# Designing a minibinder for F(420)H(2) dehydrogenase subunit C

The target is F(420)H(2) dehydrogenase subunit C from Methanomassiliicoccales.

Target sequence: MKVIIYDKPDRSVEEVAGAIRSKFPNAEIATAPNRMVMKVKREEFLDVCTFMKDEMSFEHNSCVTPVDYMDHFTVVYHISSWANHIWAEVQVDLPRDDPTVDSVTPLWGGANWHEREAFDLMGVVFKGHPDLRRIMLPEEFKFHPLRKDFQVGRRV

Starting binder: GISPEYEESYEKVKKVAEEKGLTLAQYILKAVGERYMRVIRNPSDDSPFLRRKFIRFLRLFLKKILN

This is the structural model for those sequences.
């Protein structure tokens, strides 16, 4: 019986980062063993993520976390490639007066609840999410109490 | 700046809290707590995932109140 040679070898983090940089020269990428930290412009974000899933085997999204810097938001995504043994953090800056980014739910269905949580916490809007509504707060509340500029109130 | 819809909602909810003898923070905690209790009392396949998200929100909000 002849052994069938599998044609999908592991890629190094350097090979993956190189492929991303080649296609997306504006992406900022720092590498370490089995890890990448990336900063990607909002306008390219979904295209970068699509490339990472479809071409670089990033099968899993474990985290969507908004960070409030007062003058802008950063959304932090954790995605993984088990085939390449790479963990990636992808950061996207959003303007505070338009905190909108494309949903990654077309790529990773598991992101559905993560994006709803980020919306509920900070009011980041994920365009194309199939059911973007609050989890923890009543839907009629139009404020986001974990924002740094949210006043919890004083006794009046 | 902050949108008119945001400001209107904030003031409306603050007034509702005052009518009930609560601070805004207390009223928000009550509203989230009630929704959390519904998750606990009506378990589903999503319950462990939902509980973690509620606990995270409550911990972060309580930290904000105490600071």
């Amino acid at each position: 019986m002849k052994v069938i040679i599998y044609d999908k070898p592991d890629r190094s983090v350097e090979e993956v980062a190189g492929a991303i940089r080649s296609k997306f020269p504006n992406a900022e990428i720092a590498t370490a063993p089995n890890r990448m930290v990336m900063k990607v412009k909002r306008e390219e974000f979904l295209d970068v993520c699509t490339f990472m899933k479809d071409e670089m085997s990033f099968e899993h999204n474990s985290c969507v976390t908004p960070v409030d810097y007062m003058d802008h938001f950063t959304v932090v995504y954790h995605i993984s490639s088990w085939a390449n043994h790479i963990w990636a953090e992808v950061q996207v800056d959003l303007p505070r007066d338009d905190p909108t980014v494309d949903s990654v739910t077309p790529l990773w269905g598991g992101a559905n609840w993560h994006e709803r949580e980020a919306f509920d916490l900070m009011g980041v809007v994920f365009k194309g999410h199939p059911d973007l509504r609050r989890i923890m707060l009543p839907e009629e509340f139009k404020f986001h109490p974990l924002r740094k500029d949210f006043q919890v109130g004083r006794r009046v | 700046g902050i949108s008119p819809e945001y400001e209107e909602s904030y003031e409306k909810v603050k007034k509702v809290a005052e009518e009930k003898g609560l601070t805004l923070a207390q009223y928000i905690l009550k509203a989230v707590g009630e929704r959390y209790m519904r998750v606990i009392r009506n378990p589903s396949d999503d319950s462990p995932f939902l509980r973690r998200k509620f606990i995270r929100f409550l911990r972060l909000f309580l930290k904000k109140i105490l600071n």

All structures and outcomes here are a model's predictions, plausible but untested by experiment.

## The nonpolar contacts and their edges

Q: What happens when the binder takes E to M at position 5, R to A at position 35 and L to Y at position 50?

A: The step is predicted to be strongly deleterious, leaving no reliable complex. Alanine cannot make binder R35's hydrogen bonds to the backbone of target I135 and M136, a plausible cause, though the other replacements may contribute.

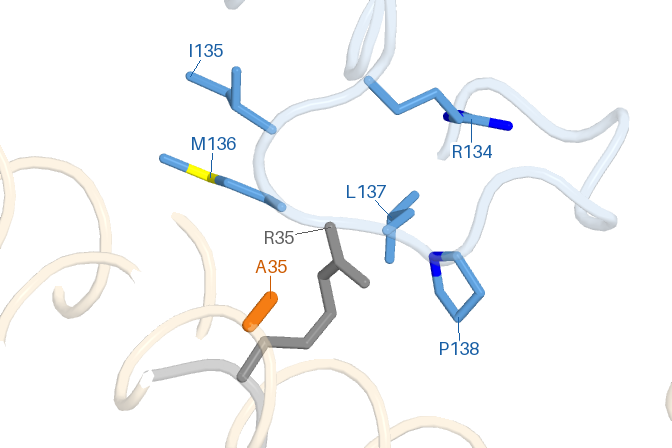
R to A at position 35, with the old side chain gray, the new one orange and target R134 to P138 blue. Dashes in these pictures mark polar contacts in a single prediction; the text goes by what most predictions agree on, which may be fewer bonds.

Q: What about F to L at position 54 with F to K at position 61?

A: This is also predicted to be highly deleterious, and the binder's placement becomes uncertain. Binder F54 rests on target I135 and M136, and F61 on target P145, L146 and V152. These greasy surfaces probably suit rings better than a smaller or charged side chain.

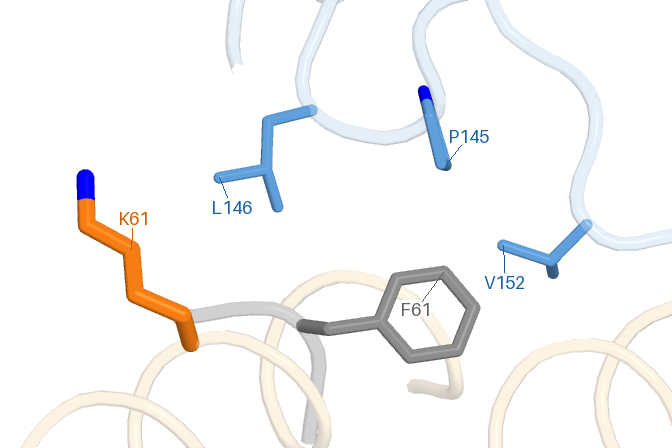
F to K at position 61, overlaid on the earlier pose beside target P145, L146 and V152.

Q: How do V to M at position 13, L to Y at position 24 and L to D at position 60 fare?

A: They are predicted to be strongly deleterious, with no dependable docking. Larger side chains may crowd target F141, F143 and F150, while aspartate puts a charge where leucine meets target L146.

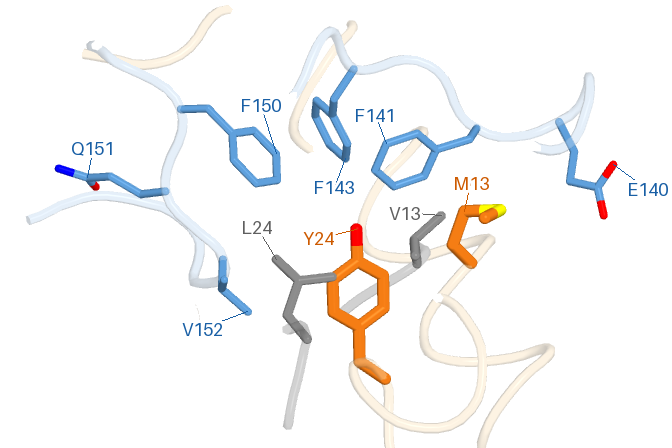
V to M at position 13 and L to Y at position 24, near target F141, F143 and F150.

Q: What follows from Y to R at position 10, D to K at position 45 and L to I at position 50?

A: The combination is predicted to be beneficial and replaces the starting binder as the working design. Like tyrosine, arginine lies against target F150 and hydrogen bonds to the backbone of Q151. Isoleucine keeps the contact with target W113, and position 45 still has no steady partner. Such similar contacts do not explain the gain.

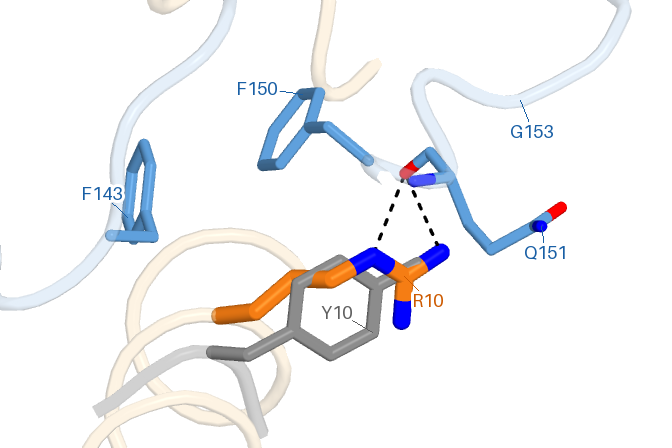
Y to R at position 10, beside target F150 and Q151.

Q: And R to E at position 56 with F to Y at position 61?

A: The pair is predicted to be deleterious. Binder R56's salt bridge to target E117 disappears, and the two glutamates may repel. Tyrosine retains target P145 and L146 but loses V152.

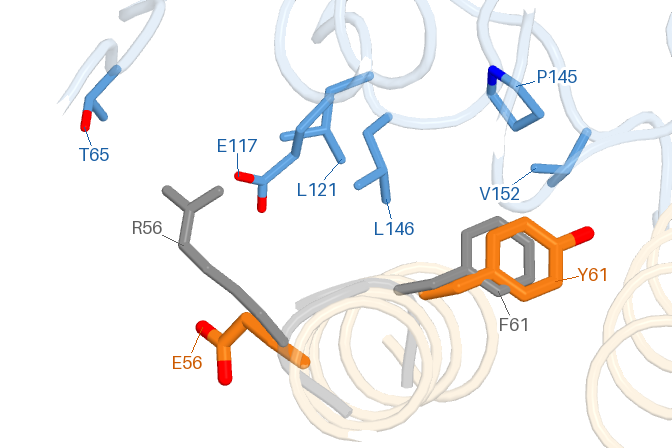
R to E at position 56 and F to Y at position 61, with target E117, P145, L146 and V152.

Q: What comes of Y to N at position 6, A to G at position 25 and F to L at position 57?

A: The effect is predicted to be severely deleterious. Asparagine trades target F150 for K142, and leucine no longer reaches target P145 and L146. Glycine gains a backbone hydrogen bond with target V152 but may loosen the binder's second helix.

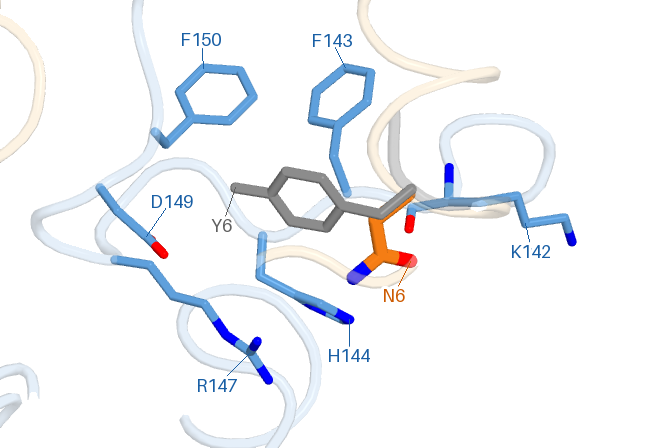
Y to N at position 6, near target K142, F143 and F150.

## Around target E117, M136 and F150

Q: How does the design respond to V to T at position 13, T to K at position 23 and K to I at position 53?

A: These are predicted to be strongly deleterious, and no clear binding mode emerges. Binder K53 forms a salt bridge with target E117 and a hydrogen bond with H114. Isoleucine offers neither, which may be part of the cost.

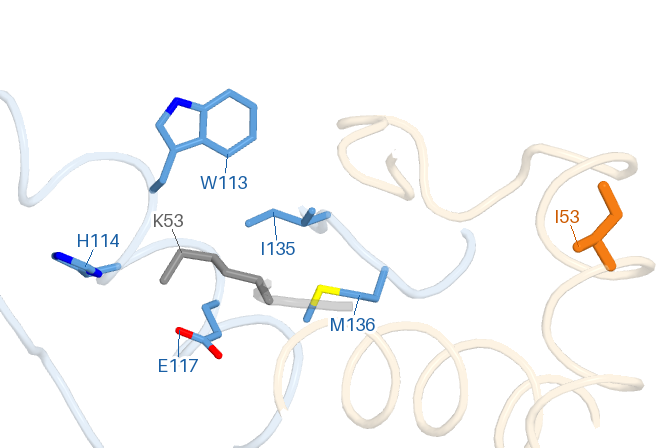
K to I at position 53, overlaid on the earlier pose beside target W113, H114 and E117.

Q: What about G to D at position 1 with V to N at position 32?

A: This step is predicted to be highly deleterious, leaving the complex unresolved. Position 1 has no steady contact, so suspicion falls on polar asparagine, which replaces a valine nestled against target M136 and L137.

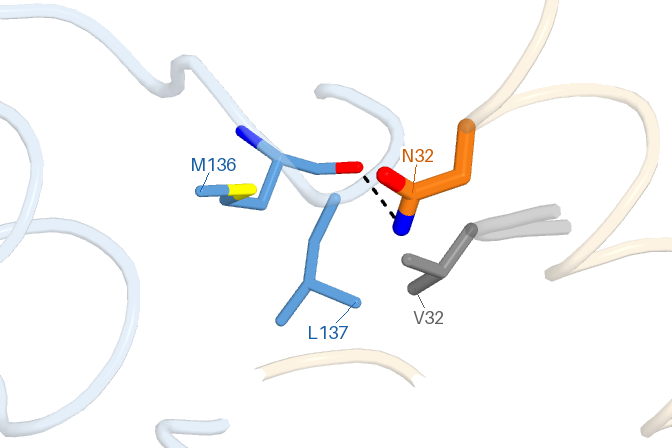
V to N at position 32, beside target M136 and L137.

Q: What do L to Y at position 24 and K to L at position 53 do?

A: Together they are predicted to be strongly deleterious. Leucine touches target E117 and I135 but lacks lysine's salt bridge and hydrogen bond. Tyrosine trades target V152 for F143, and binder R10 loses its hydrogen bond to target Q151, so either replacement could be responsible.

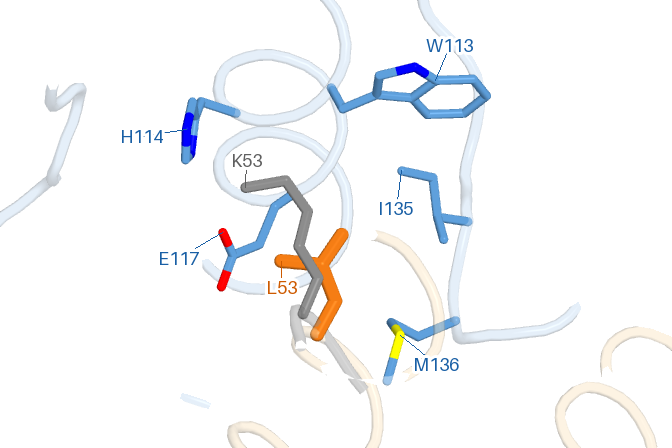
K to L at position 53, near target H114, E117 and I135.

Q: How about Q to V at position 26, I to Y at position 28 and L to M at position 60?

A: The set is predicted to be severely deleterious, with no trustworthy fit. Binder I28 sits against target F143 and F150, where tyrosine may be too bulky. Binder L60's contact with target L146 could also suffer.

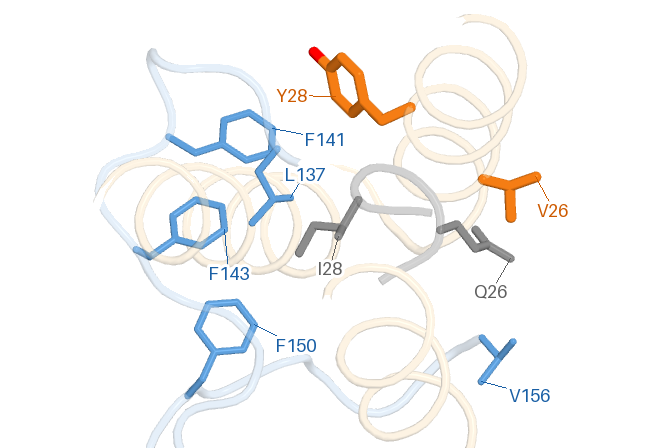
I to Y at position 28 and Q to V at position 26, overlaid on the earlier pose near target F143, F150 and V156.

## Along the target's long loop

Q: What is the effect of E to R at position 5 and F to H at position 49?

A: It is predicted to be neutral, so the working design stays. Arginine leans on target K142, which glutamate only grazes, while histidine gives up phenylalanine's contacts with target W113 and H114. The changes may be minor or may cancel.

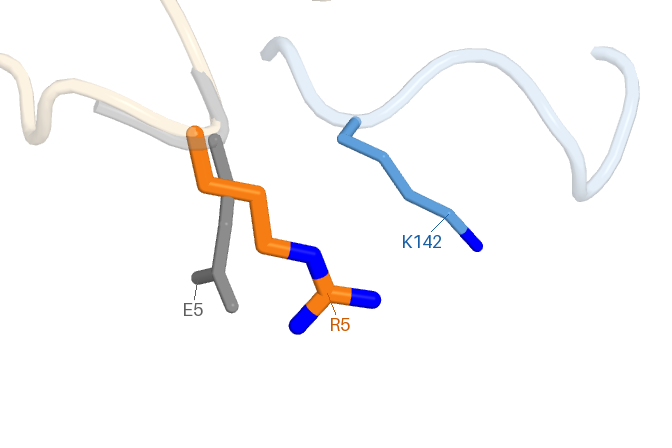
E to R at position 5, beside target K142.

Q: And R to F at position 10 with F to Y at position 61?

A: This is predicted to be deleterious. Phenylalanine keeps target F150 but has no side-chain donor for the backbone of Q151. Tyrosine again loses target V152, suggesting that its hydroxyl suits this patch poorly.

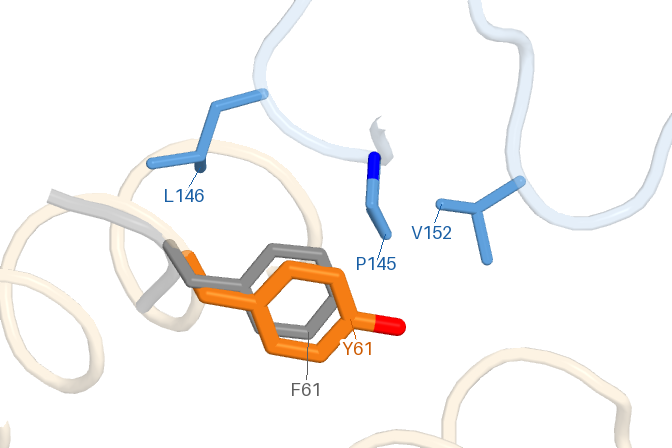
F to Y at position 61, with target P145, L146 and V152.

Q: What follows from F to W at position 54, F to M at position 57 and K to F at position 64?

A: The trio is predicted to be strongly deleterious, and the model cannot place the binder reliably. Binder F54 and F57 both meet target M136, where shape may matter as much as greasiness. Binder K64's hydrogen bond to the backbone of target R147 is also beyond phenylalanine.

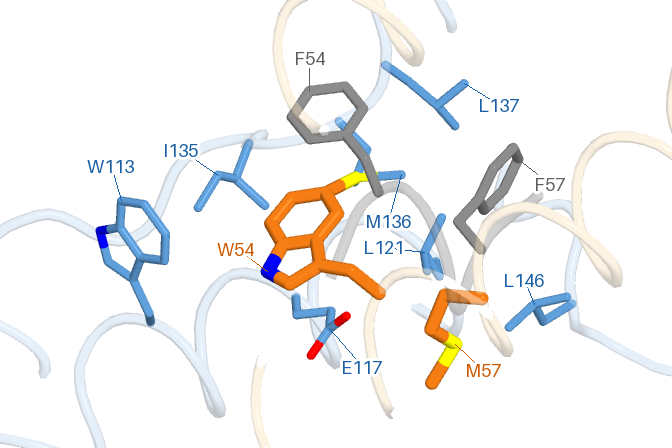
F to W at position 54 and F to M at position 57, near target L121, I135 and M136.

Q: How do R to Q at position 35 and F to H at position 57 fare?

A: They are predicted to be highly deleterious, with no settled arrangement. Glutamine may fall short of the target backbone that arginine reaches, and histidine brings polarity to target L121, M136, P145 and L146.

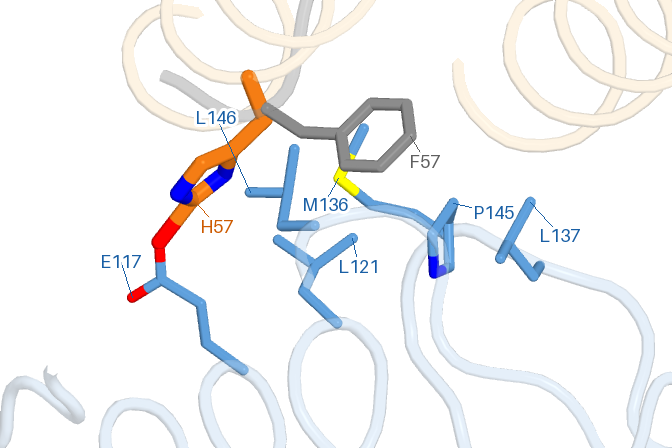
F to H at position 57, among target L121, M136, P145 and L146.

Q: What about E to Q at position 5, R to H at position 10 and R to H at position 35?

A: The step is predicted to be deleterious. Positions 5 and 10 keep their contacts, which points toward position 35. Histidine there still bonds to the backbone of target I135, but loses the bond to M136 and the contact with L137 and P138.

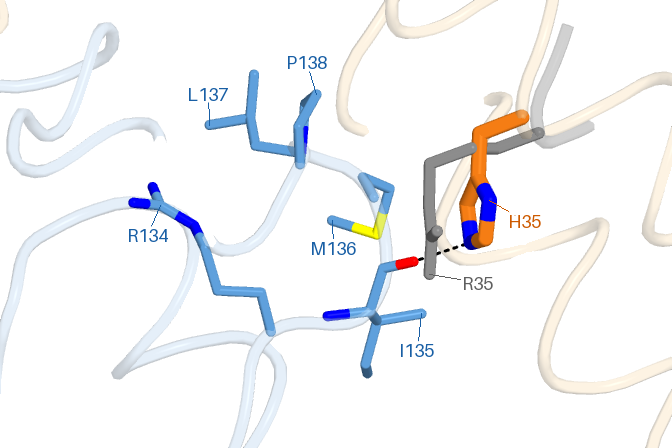
R to H at position 35, beside target I135 to P138.

## The rim near target R147

Q: What comes of Y to E at position 6, M to E at position 37 and I to L at position 50?

A: The result is predicted to be neutral, and nothing is carried forward. Binder E6 exchanges tyrosine's contacts with target F143 and F150 for a salt bridge with R147. Position 37 has no steady partner either way, and leucine still meets target W113.

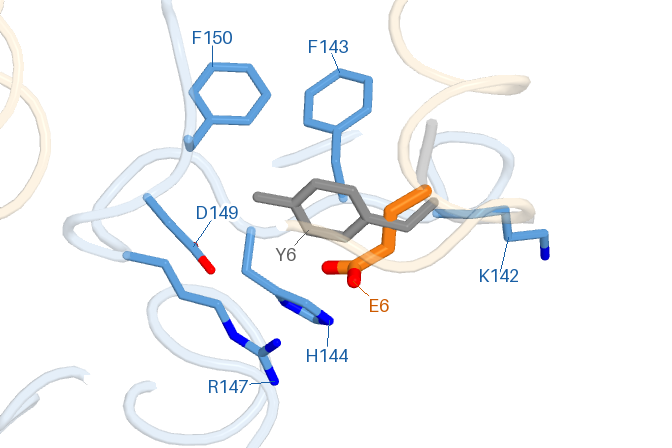
Y to E at position 6, near target F143, R147 and F150.

Q: What if Y to E at position 6 comes with L to N at position 66?

A: This pair is predicted to be beneficial and joins the working design. Glutamate pairs with target R147, this time while touching F143. Asparagine hydrogen bonds to target R155, where leucine has no steady contact. Binder K64 gains bonds to the backbone of target P145 and F150, but does so in the preceding neutral step too. Asparagine may make the difference, though it is never tested alone.

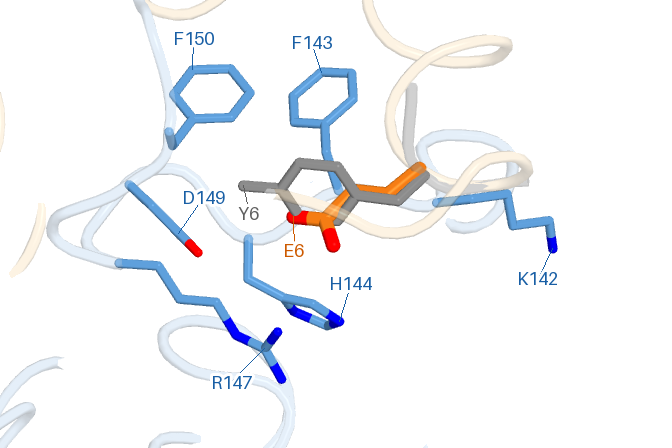
Y to E at position 6, beside target F143 and R147.

## What this target wants

The best design overall is predicted to be far better than the start. It carries Y to E at position 6, Y to R at position 10, D to K at position 45, L to I at position 50 and L to N at position 66.

Final binder: GISPEEEESREKVKKVAEEKGLTLAQYILKAVGERYMRVIRNPSKDSPFIRRKFIRFLRLFLKKINN

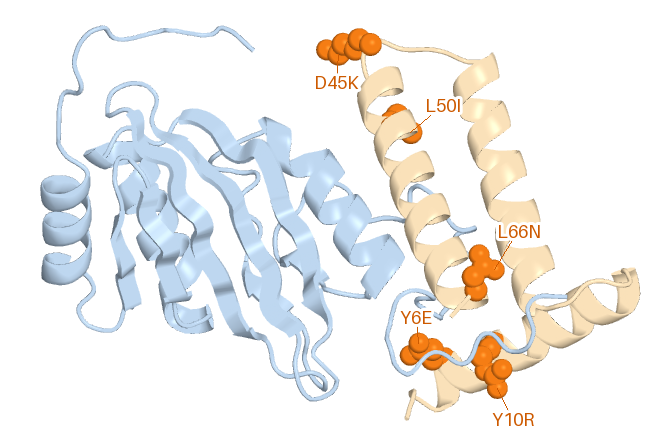
The final complex, with the target pale blue, the binder pale orange and side chains that differ from the start as orange spheres.

Every step combines replacements, so preferences at single positions are inferences. The predictions favor a closely fitted nonpolar core: phenylalanines at binder positions 54, 57 and 61, supported by aliphatic side chains at 13, 24, 28, 32 and 60.

Around that core, they favor polar groups with specific partners. Binder R35, R10 and K64 donate hydrogen bonds to the target's loop backbone, and binder K53 and R56 supply positive charge for target E117. At the rim, binder E6 and N66 are favored together, meeting target R147 and R155.

The predictions disfavor adding charge or polarity to the core, resizing its rings, swapping its aliphatic residues for tyrosine, and removing the basic side chains at binder positions 35, 53 and 56.